Target, a glycosyltransferase or possibly one domain of it: MSRVSIIVLNWNNWMDTVECLESLYRINYPYYDVILIDNGSTDSSVEKIKDYCAGKINVDSKFFRYEHDNKPIEVIELMKEEAEKGKEVPFSMNERLILIKNFKKF

Starting minibinder: VRVYRRPPPPPTASEREQIRFGLSFALRHQGAPDVDVDELYEELRGEGRDPDDVDEILAELRRRFGIPIVVVAVD

Structure prediction before any mutation:
């Protein structure tokens, strides 16, 4: 059974991103990884998304109710450079977020 | 929030770079480090296909390697 890799892109849009994440973690399919790539946000996205994973933020949505019972979500943070150098993330059956931080250069 | 497969907005240049990087990371994470995303992009271009159409490259990864990857466009 193949693991599904779900790539989520975030740039200065943490509120919509956490709503998306909440929907993803409510799926009953058990074999997936969520890989979130932050493209150098300046809206405190990384901190807010980590607070969401820790259960500190209530997601405000008209389409579903926030659930606390799937928290905390383990966050594995990598810099983009670490990921490019082949730093591995071990497999886990627990719900988690692989958070890749990309400092945007101009 | 749902996985959007149809019709996604066209990716920006920054999103294309992030998607390429994300694909490379996901492939390595799923045990396929030999799959060169840059090479795959060039192959699609040489066939007259548009690798910036995310569905094209995701379908090719699934067809060639059986690797399921989803890219989520947030709102």
């Amino acid at each position: 059974m193949s693991r599904v890799s779900i790539i989520v892109l975030n740039w200065n849009n943490w509120m919509d991103t956490v709503e998306c994440l909440e929907s993803l973690y409510r799926i009953n399919y058990p074999y997936y990884d969520v890989i979130l790539i932050d493209n150098g946000s300046t809206d405190s996205s990384v901190e807010k998304i980590k607070d969401y994973c820790a259960g500190k933020i209530n997601v405000d949505s008209k389409f579903f109710r926030y659930e606390h019972d799937n928290k905390p979500i383990e966050v594995i943070e990598l810099m983009k450079e670490e990921a490019e150098k082949g730093k591995e993330v071990p497999f886990s059956m627990n719900e988690r977020l692989i958070l890749i931080k990309n400092f945007k250069k101009f | 929030v749902r996985v959007y497969r149809r019709p996604p907005p066209p990716p920006t240049a920054s999103e294309r770079e992030q998607i390429r990087f994300g694909l490379s990371f996901a492939l390595r994470h799923q045990g396929a480090p030999d799959v060169d995303v840059d090479e795959l992009y060039e192959e699609l271009r040489g066939e007259g296909r548009d690798p910036d159409d995310v569905d094209e490259i995701l379908a090719e990864l699934r067809r060639r390697f059986g690797i399921p990857i989803v890219v989520v466009a947030v709102d």

The site centres on a sheet in the target. The binder's first helix lies across a hydrophobic surface that includes target Ile35, Ile37, Ile98 and Ile100, while a binder strand pairs with the target strand carrying Ser5 and Ile7. All structures and changes in binding here are computed, not measured. Each mutant is made from, and compared with, the best design so far, called the baseline.

Q: Is the His29Leu mutant predicted to bind the target worse?

A: No, better. In the binder's first helix, His29 hydrogen-bonds to target Asp33 and rests against Val89. Leucine gives up the hydrogen bond but stays against both residues and adds target Ile35 and Ile98, while binder Phe25 also reaches Val89. Filling this hydrophobic patch seems worth more than the polar bond. His29Leu joins the baseline.

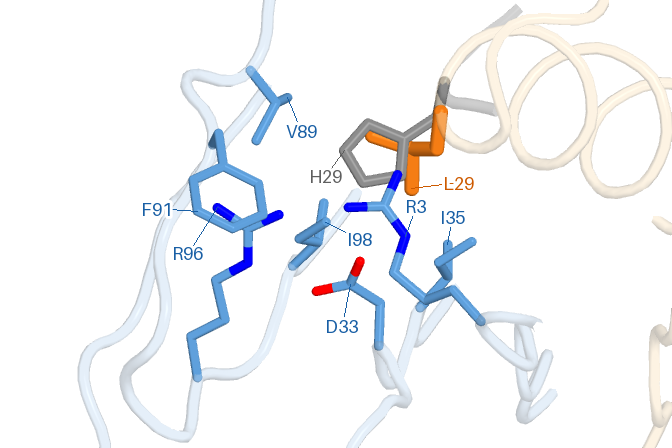
His29Leu near target Asp33, Ile35, Val89 and Ile98, with the old side chain gray, the new one orange and target residues blue. Only one of the repeated predictions is pictured each time, with dashes for its possible hydrogen bonds; the text goes by what most predictions agree on, which may be fewer bonds.

Q: Could Pro68Asn weaken the interaction?

A: Unlikely; it is predicted to stay similar. In the binder's strand, asparagine keeps proline's contact with target Val4 and its backbone hydrogen bond with Ser5. It loses target Ser2, and binder Phe25 leaves Val89, at little apparent cost. The baseline keeps proline.

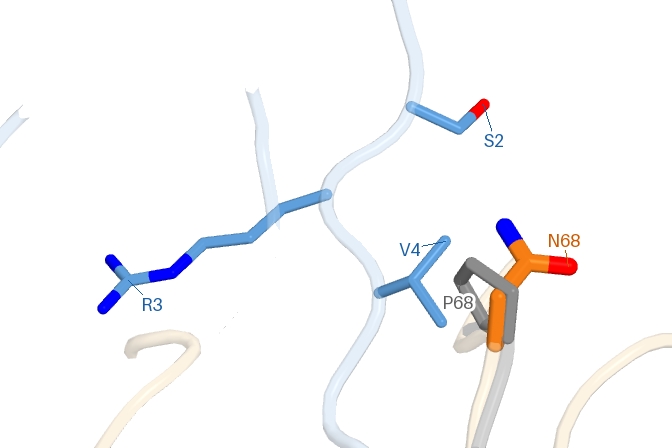
Pro68Asn beside target Ser2, Arg3 and Val4.

Q: Is the mutant with Leu23Gly and Asp75Glu a worse binder than the baseline?

A: Yes, far worse in the model. Helix position 23 only grazes target Ile7, and terminal position 75 only grazes Asn13 and Asp16, before and after. Elsewhere contacts shift, and binder Val72 loses a backbone hydrogen bond with target Leu9. Glycine may destabilize the helix, but the two effects cannot be separated. Neither mutation is kept.

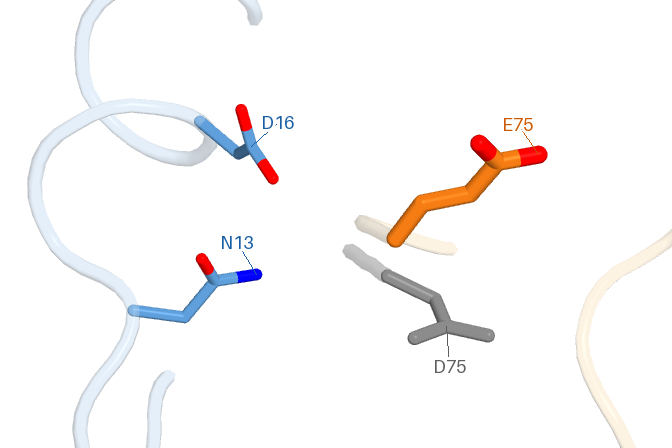
Asp75Glu beside target Asn13 and Asp16.

Q: If we introduce Gly22Val, should we expect the binder to improve?

A: No, expect a large decline. Gly22 sits in the helix, just short of target Ile7 and Ile37. Valine presses against both, and new contacts with target Phe103 appear, but binder Ser14 and Gln18 lose target Asn39, and the salt bridge from binder Glu17 to target Lys80 breaks. The added bulk probably shifts the helix out of place, so glycine stays.

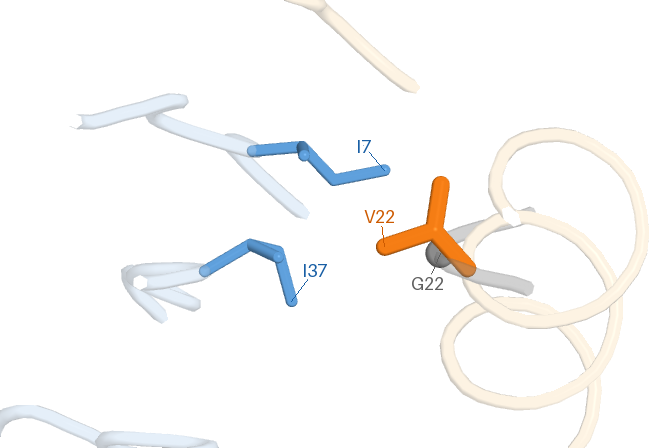
Gly22Val facing target Ile7 and Ile37.

Q: Is the Phe21Leu mutant expected to bind worse?

A: No, about equally. From the helix, Phe21 spans target Ile37, Lys80, Ala83, Glu84 and Ile100. The smaller leucine retains only Ile37 and Lys80, suggesting that a hydrophobic side chain against those residues is enough. The baseline is unchanged.

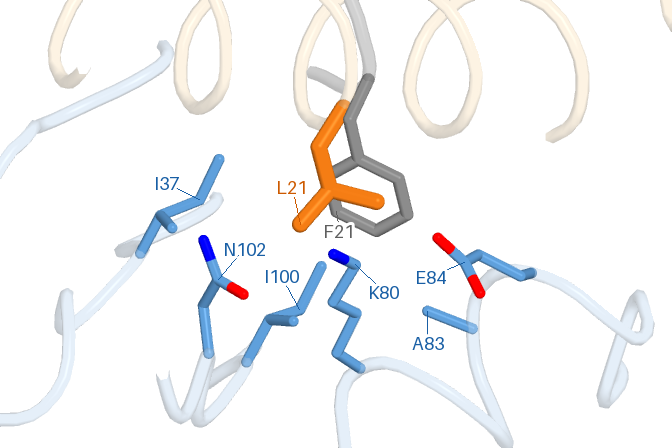
Phe21Leu among target Ile37, Lys80, Ala83, Glu84 and Ile100.

Q: Could Leu23Phe together with Ile69Val weaken the interaction?

A: Yes, the pair is predicted to weaken it. Phenylalanine turns the helix's glancing contact with target Ile7 into close packing. In the strand, valine keeps Ile7 and adds target Ser5. These gains do not explain the decline, and both mutations are dropped.

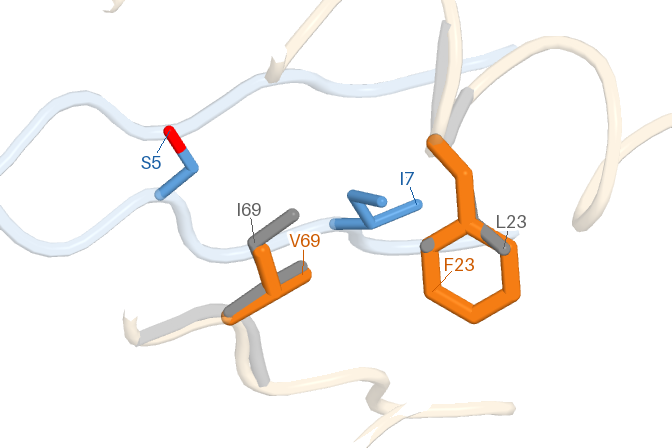
Ile69Val and Leu23Phe around target Ser5 and Ile7.

Q: Does Leu23Phe combined with Arg28Lys bind worse than the baseline?

A: Yes, it is modelled as worse. Phe23 again lies against target Ile7, and Lys28, further along the helix, preserves arginine's hydrogen bond to the backbone of target Ala83. As the mutation shared by two weaker mutants, Leu23Phe is the suspect, perhaps through crowding, though it is not tested alone. Neither mutation is kept.

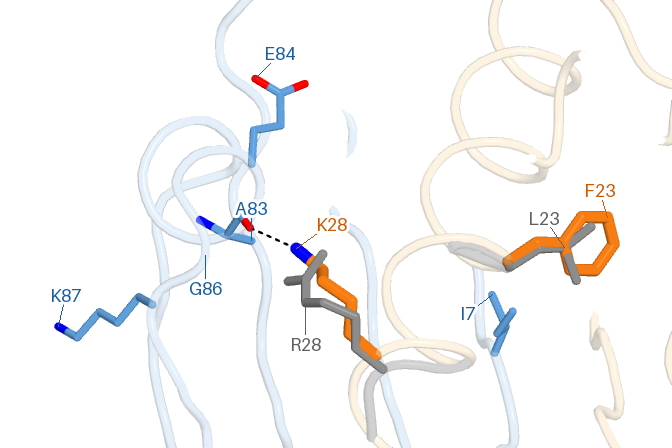
Arg28Lys and Leu23Phe with target Ile7, Ala83, Glu84 and Lys87.

Q: If we introduce Val70Ile, should we expect an improvement?

A: No, expect no meaningful change. This strand residue makes backbone hydrogen bonds with target Ser5 and Ile7 and leans on Ile6. Isoleucine, also branched and suited to strands, keeps all of this and reaches target Val4, apparently adding little. Valine stays.

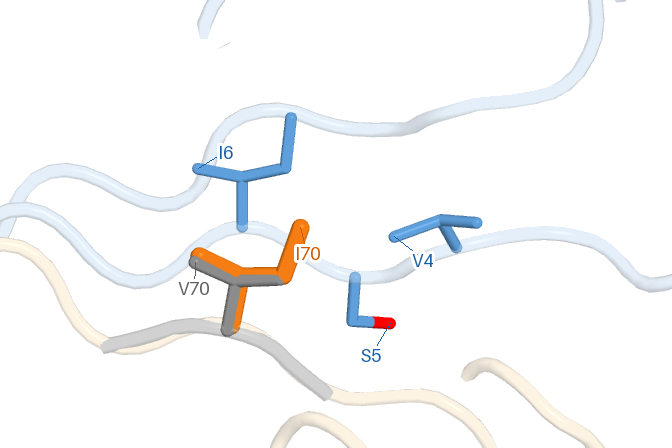
Val70Ile along target Val4, Ser5 and Ile6.

Q: Is the Pro68Met mutant going to bind worse?

A: No, the prediction is about equal. Like asparagine, methionine loses target Ser2 but keeps Val4 and the backbone bond with Ser5. Three very different side chains fare alike, so this position probably contributes mainly through its backbone. The baseline is unchanged.

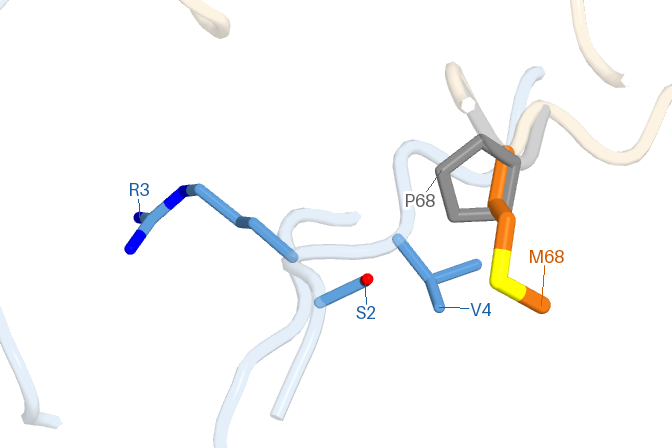
Pro68Met beside target Ser2, Arg3 and Val4.

Q: Could Ser14Ile with Val71Asn weaken the interaction?

A: Yes, a large weakening is predicted. Isoleucine has no hydroxyl to maintain the hydrogen bond from helix residue Ser14 to target Asn39. In the strand, polar asparagine largely gives up valine's packing against target Ile7, and binder Val72 loses its backbone bond with target Leu9. Either mutation could be responsible, and both are dropped.

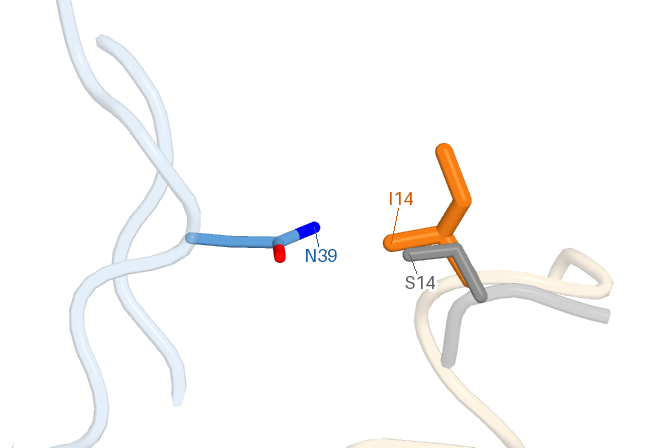
Ser14Ile next to target Asn39.

Q: Is the mutant with Ile19Phe and Val70Ser a worse binder than the baseline?

A: Yes, it is computed to be far worse. In the helix, Ile19 sits against target Leu9, which the larger phenylalanine only brushes. Ser70 keeps the strand's backbone bonds but loses target Ile6. Binder Phe21 also leaves target Ile37, and the salt bridge to target Lys80 breaks. Poorer hydrophobic fit at either position is a plausible cause, and neither mutation is kept.

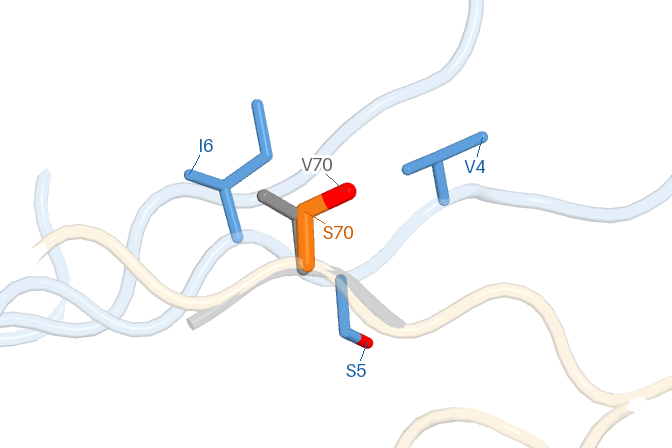
Val70Ser along target Val4, Ser5 and Ile6.

Q: If we introduce Phe21Leu and Ala26Met, should we expect the binder to improve?

A: No, expect a large decline. The model finds no reliable placement for this binder, so new contacts cannot be read. Phe21Leu alone is tolerated, which points to Ala26Met or the combination. Ala26 lies on the helix close to target Ser5, Ile7 and Ile35, probably with too little room for methionine. The baseline stands.

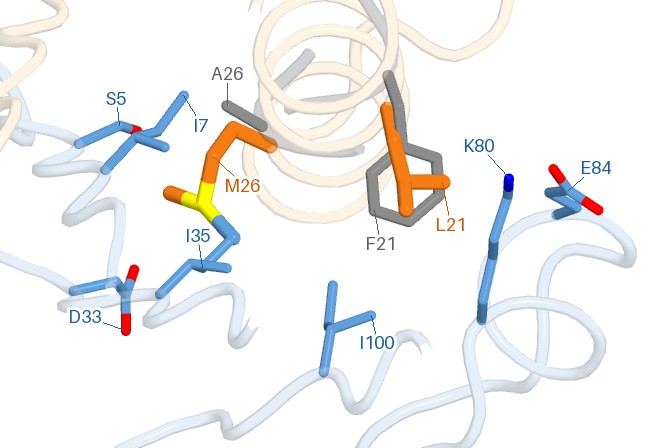
Phe21Leu and Ala26Met with target Ser5, Ile7, Ile35, Lys80 and Ile100.

Q: Is the mutant with Ala26Lys and Val72Ile predicted to bind worse?

A: Yes, far worse. Lys26 gains a hydrogen bond to target Ser5, a salt bridge with Asp33 and packing against Ile35. In the strand, Ile72 keeps valine's backbone bonds with target Ile7 and Leu9 and adds Cys20. However, binder Leu29 loses target Ile35 and Ile98, and binder Gln30 loses its bond to the backbone of target Arg3. A long side chain at 26 may pry this end of the helix away. The pair is dropped.

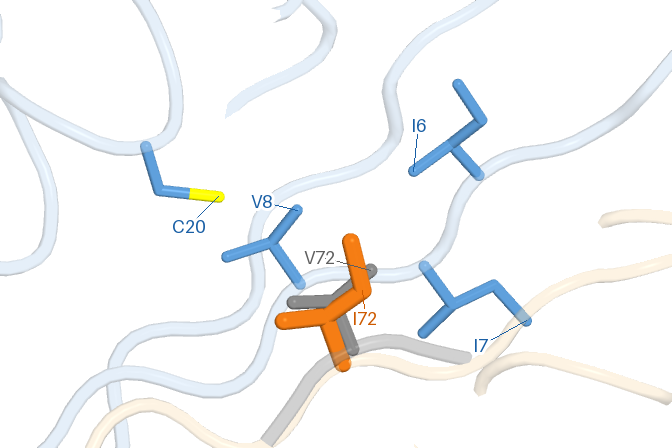
Val72Ile near target Ile6, Ile7, Val8 and Cys20.

Q: Could Pro68Asn with Val72Ile weaken the interaction?

A: Unlikely; the pair is predicted to strengthen it. Asn68 behaves as before, and binder Gln30 loses its bond to target Arg3. Ile72 holds its backbone bonds while its extra carbon brings it against Cys20 and Leu24 on a target helix. Since Pro68Asn alone changes little, this hydrophobic packing is the likely source of the gain, which also points to Ala26Lys as the problem in the previous mutant. Pro68Asn and Val72Ile both join the baseline.

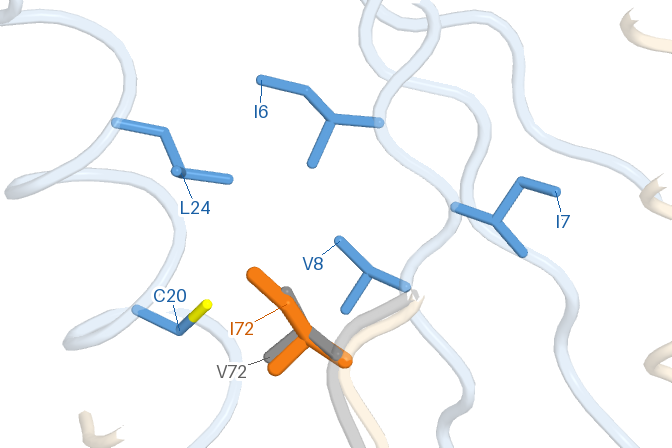
Val72Ile with target Ile6, Val8, Cys20 and Leu24.

Q: Does the mutant with Val1Ile and Phe25Arg bind worse than the baseline?

A: Yes, far worse by prediction. Position 1, at the binder's tip, makes no lasting target contact with either residue. Phe25 reaches from the helix to target Ile35, Leu78, Ala83, Ile98 and Ile100. Arginine keeps only Ile35 and Ile100 and bonds to the backbone of target Lys87, while binder Phe21, Arg28 and Leu29 each lose a contact. A charge in this hydrophobic pocket is the probable cause, although it is not isolated. Neither mutation is kept.

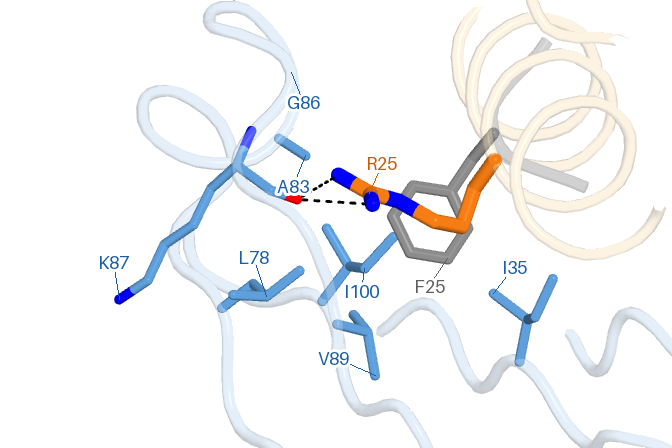
Phe25Arg among target Ile35, Leu78, Ala83, Lys87 and Ile100.

Q: If we introduce Glu17Ala, should we expect an improvement?

A: No, expect little change either way. Alanine removes the helix's salt bridge with target Lys80 and makes no lasting contact in its place. Such bridges often add little when water competes for both charges, which may be the case here. Glutamate stays.

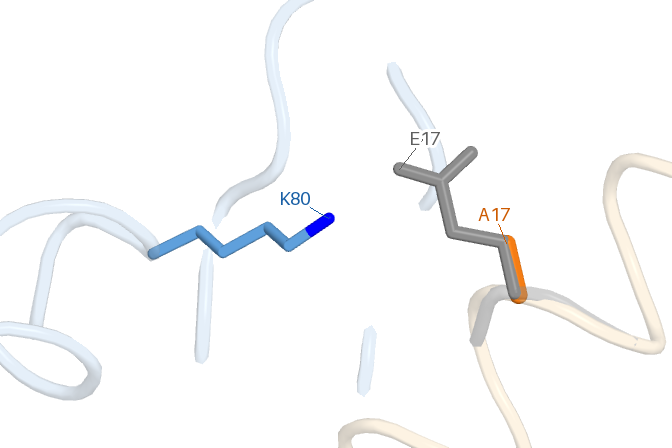
Glu17Ala opposite target Lys80.

Q: Is the mutant with Ile57Val and Ala73Val going to bind worse?

A: No, it is predicted to bind better. Position 57, in the binder's third helix, has no lasting target contact before or after. In the strand, Ala73 only grazes target Leu9, whereas valine packs against it, though binder Gln18 loses target Ile37 and binder Val74 loses target Cys20. Valine's fit and its preference for strands may explain the gain, but an indirect effect of Ile57Val cannot be excluded. Both join the baseline.

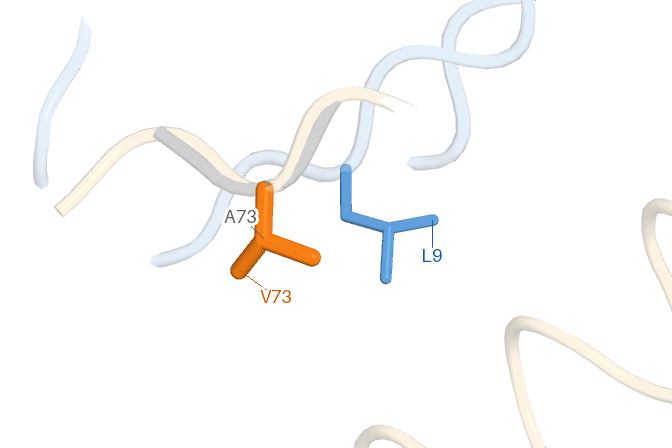
Ala73Val beside target Leu9.

The best design carries His29Leu, Ile57Val, Pro68Asn, Val72Ile and Ala73Val. It is predicted to bind far better than the starting design, with a confidently modelled interface.

Final binder: VRVYRRPPPPPTASEREQIRFGLSFALRLQGAPDVDVDELYEELRGEGRDPDDVDEVLAELRRRFGINIVVIVVD

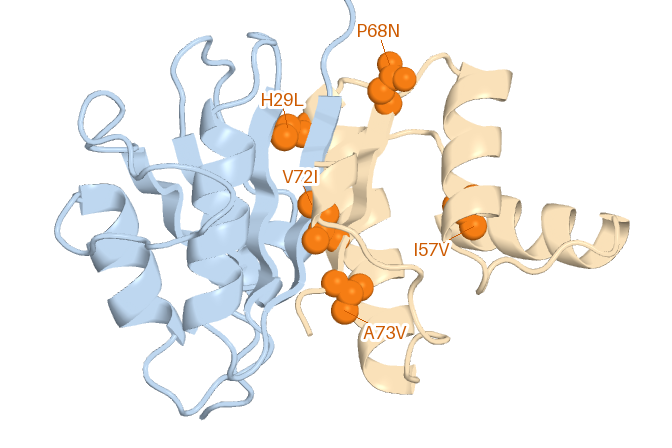
The final complex, with the target pale blue, the binder pale orange and side chains that differ from the start as orange spheres.

For this target, the predictions favor a closely seated helix beside a paired strand. On the binder's helix, they favor phenylalanine at 25 and leucine at 29 against the patch around target Ile35 and Ile98, with either residue at 21. Positions 22 and 26 appear to need very small side chains, and leucine remains the safest choice at 23. The binder's strand should keep its backbone bonds with target Ser5, Ile7 and Leu9 and carry branched hydrophobic residues from 69 to 73, notably isoleucine at 72 toward target Cys20 and Leu24 and valine at 73 against Leu9. Binder position 68 and the salt bridge from Glu17 allow some freedom, while Ser14 and Ile19 are best retained, on the evidence of paired mutations only. The predictions argue against bulk beneath the helix, charge at 25, and polar replacements at 70 or 71.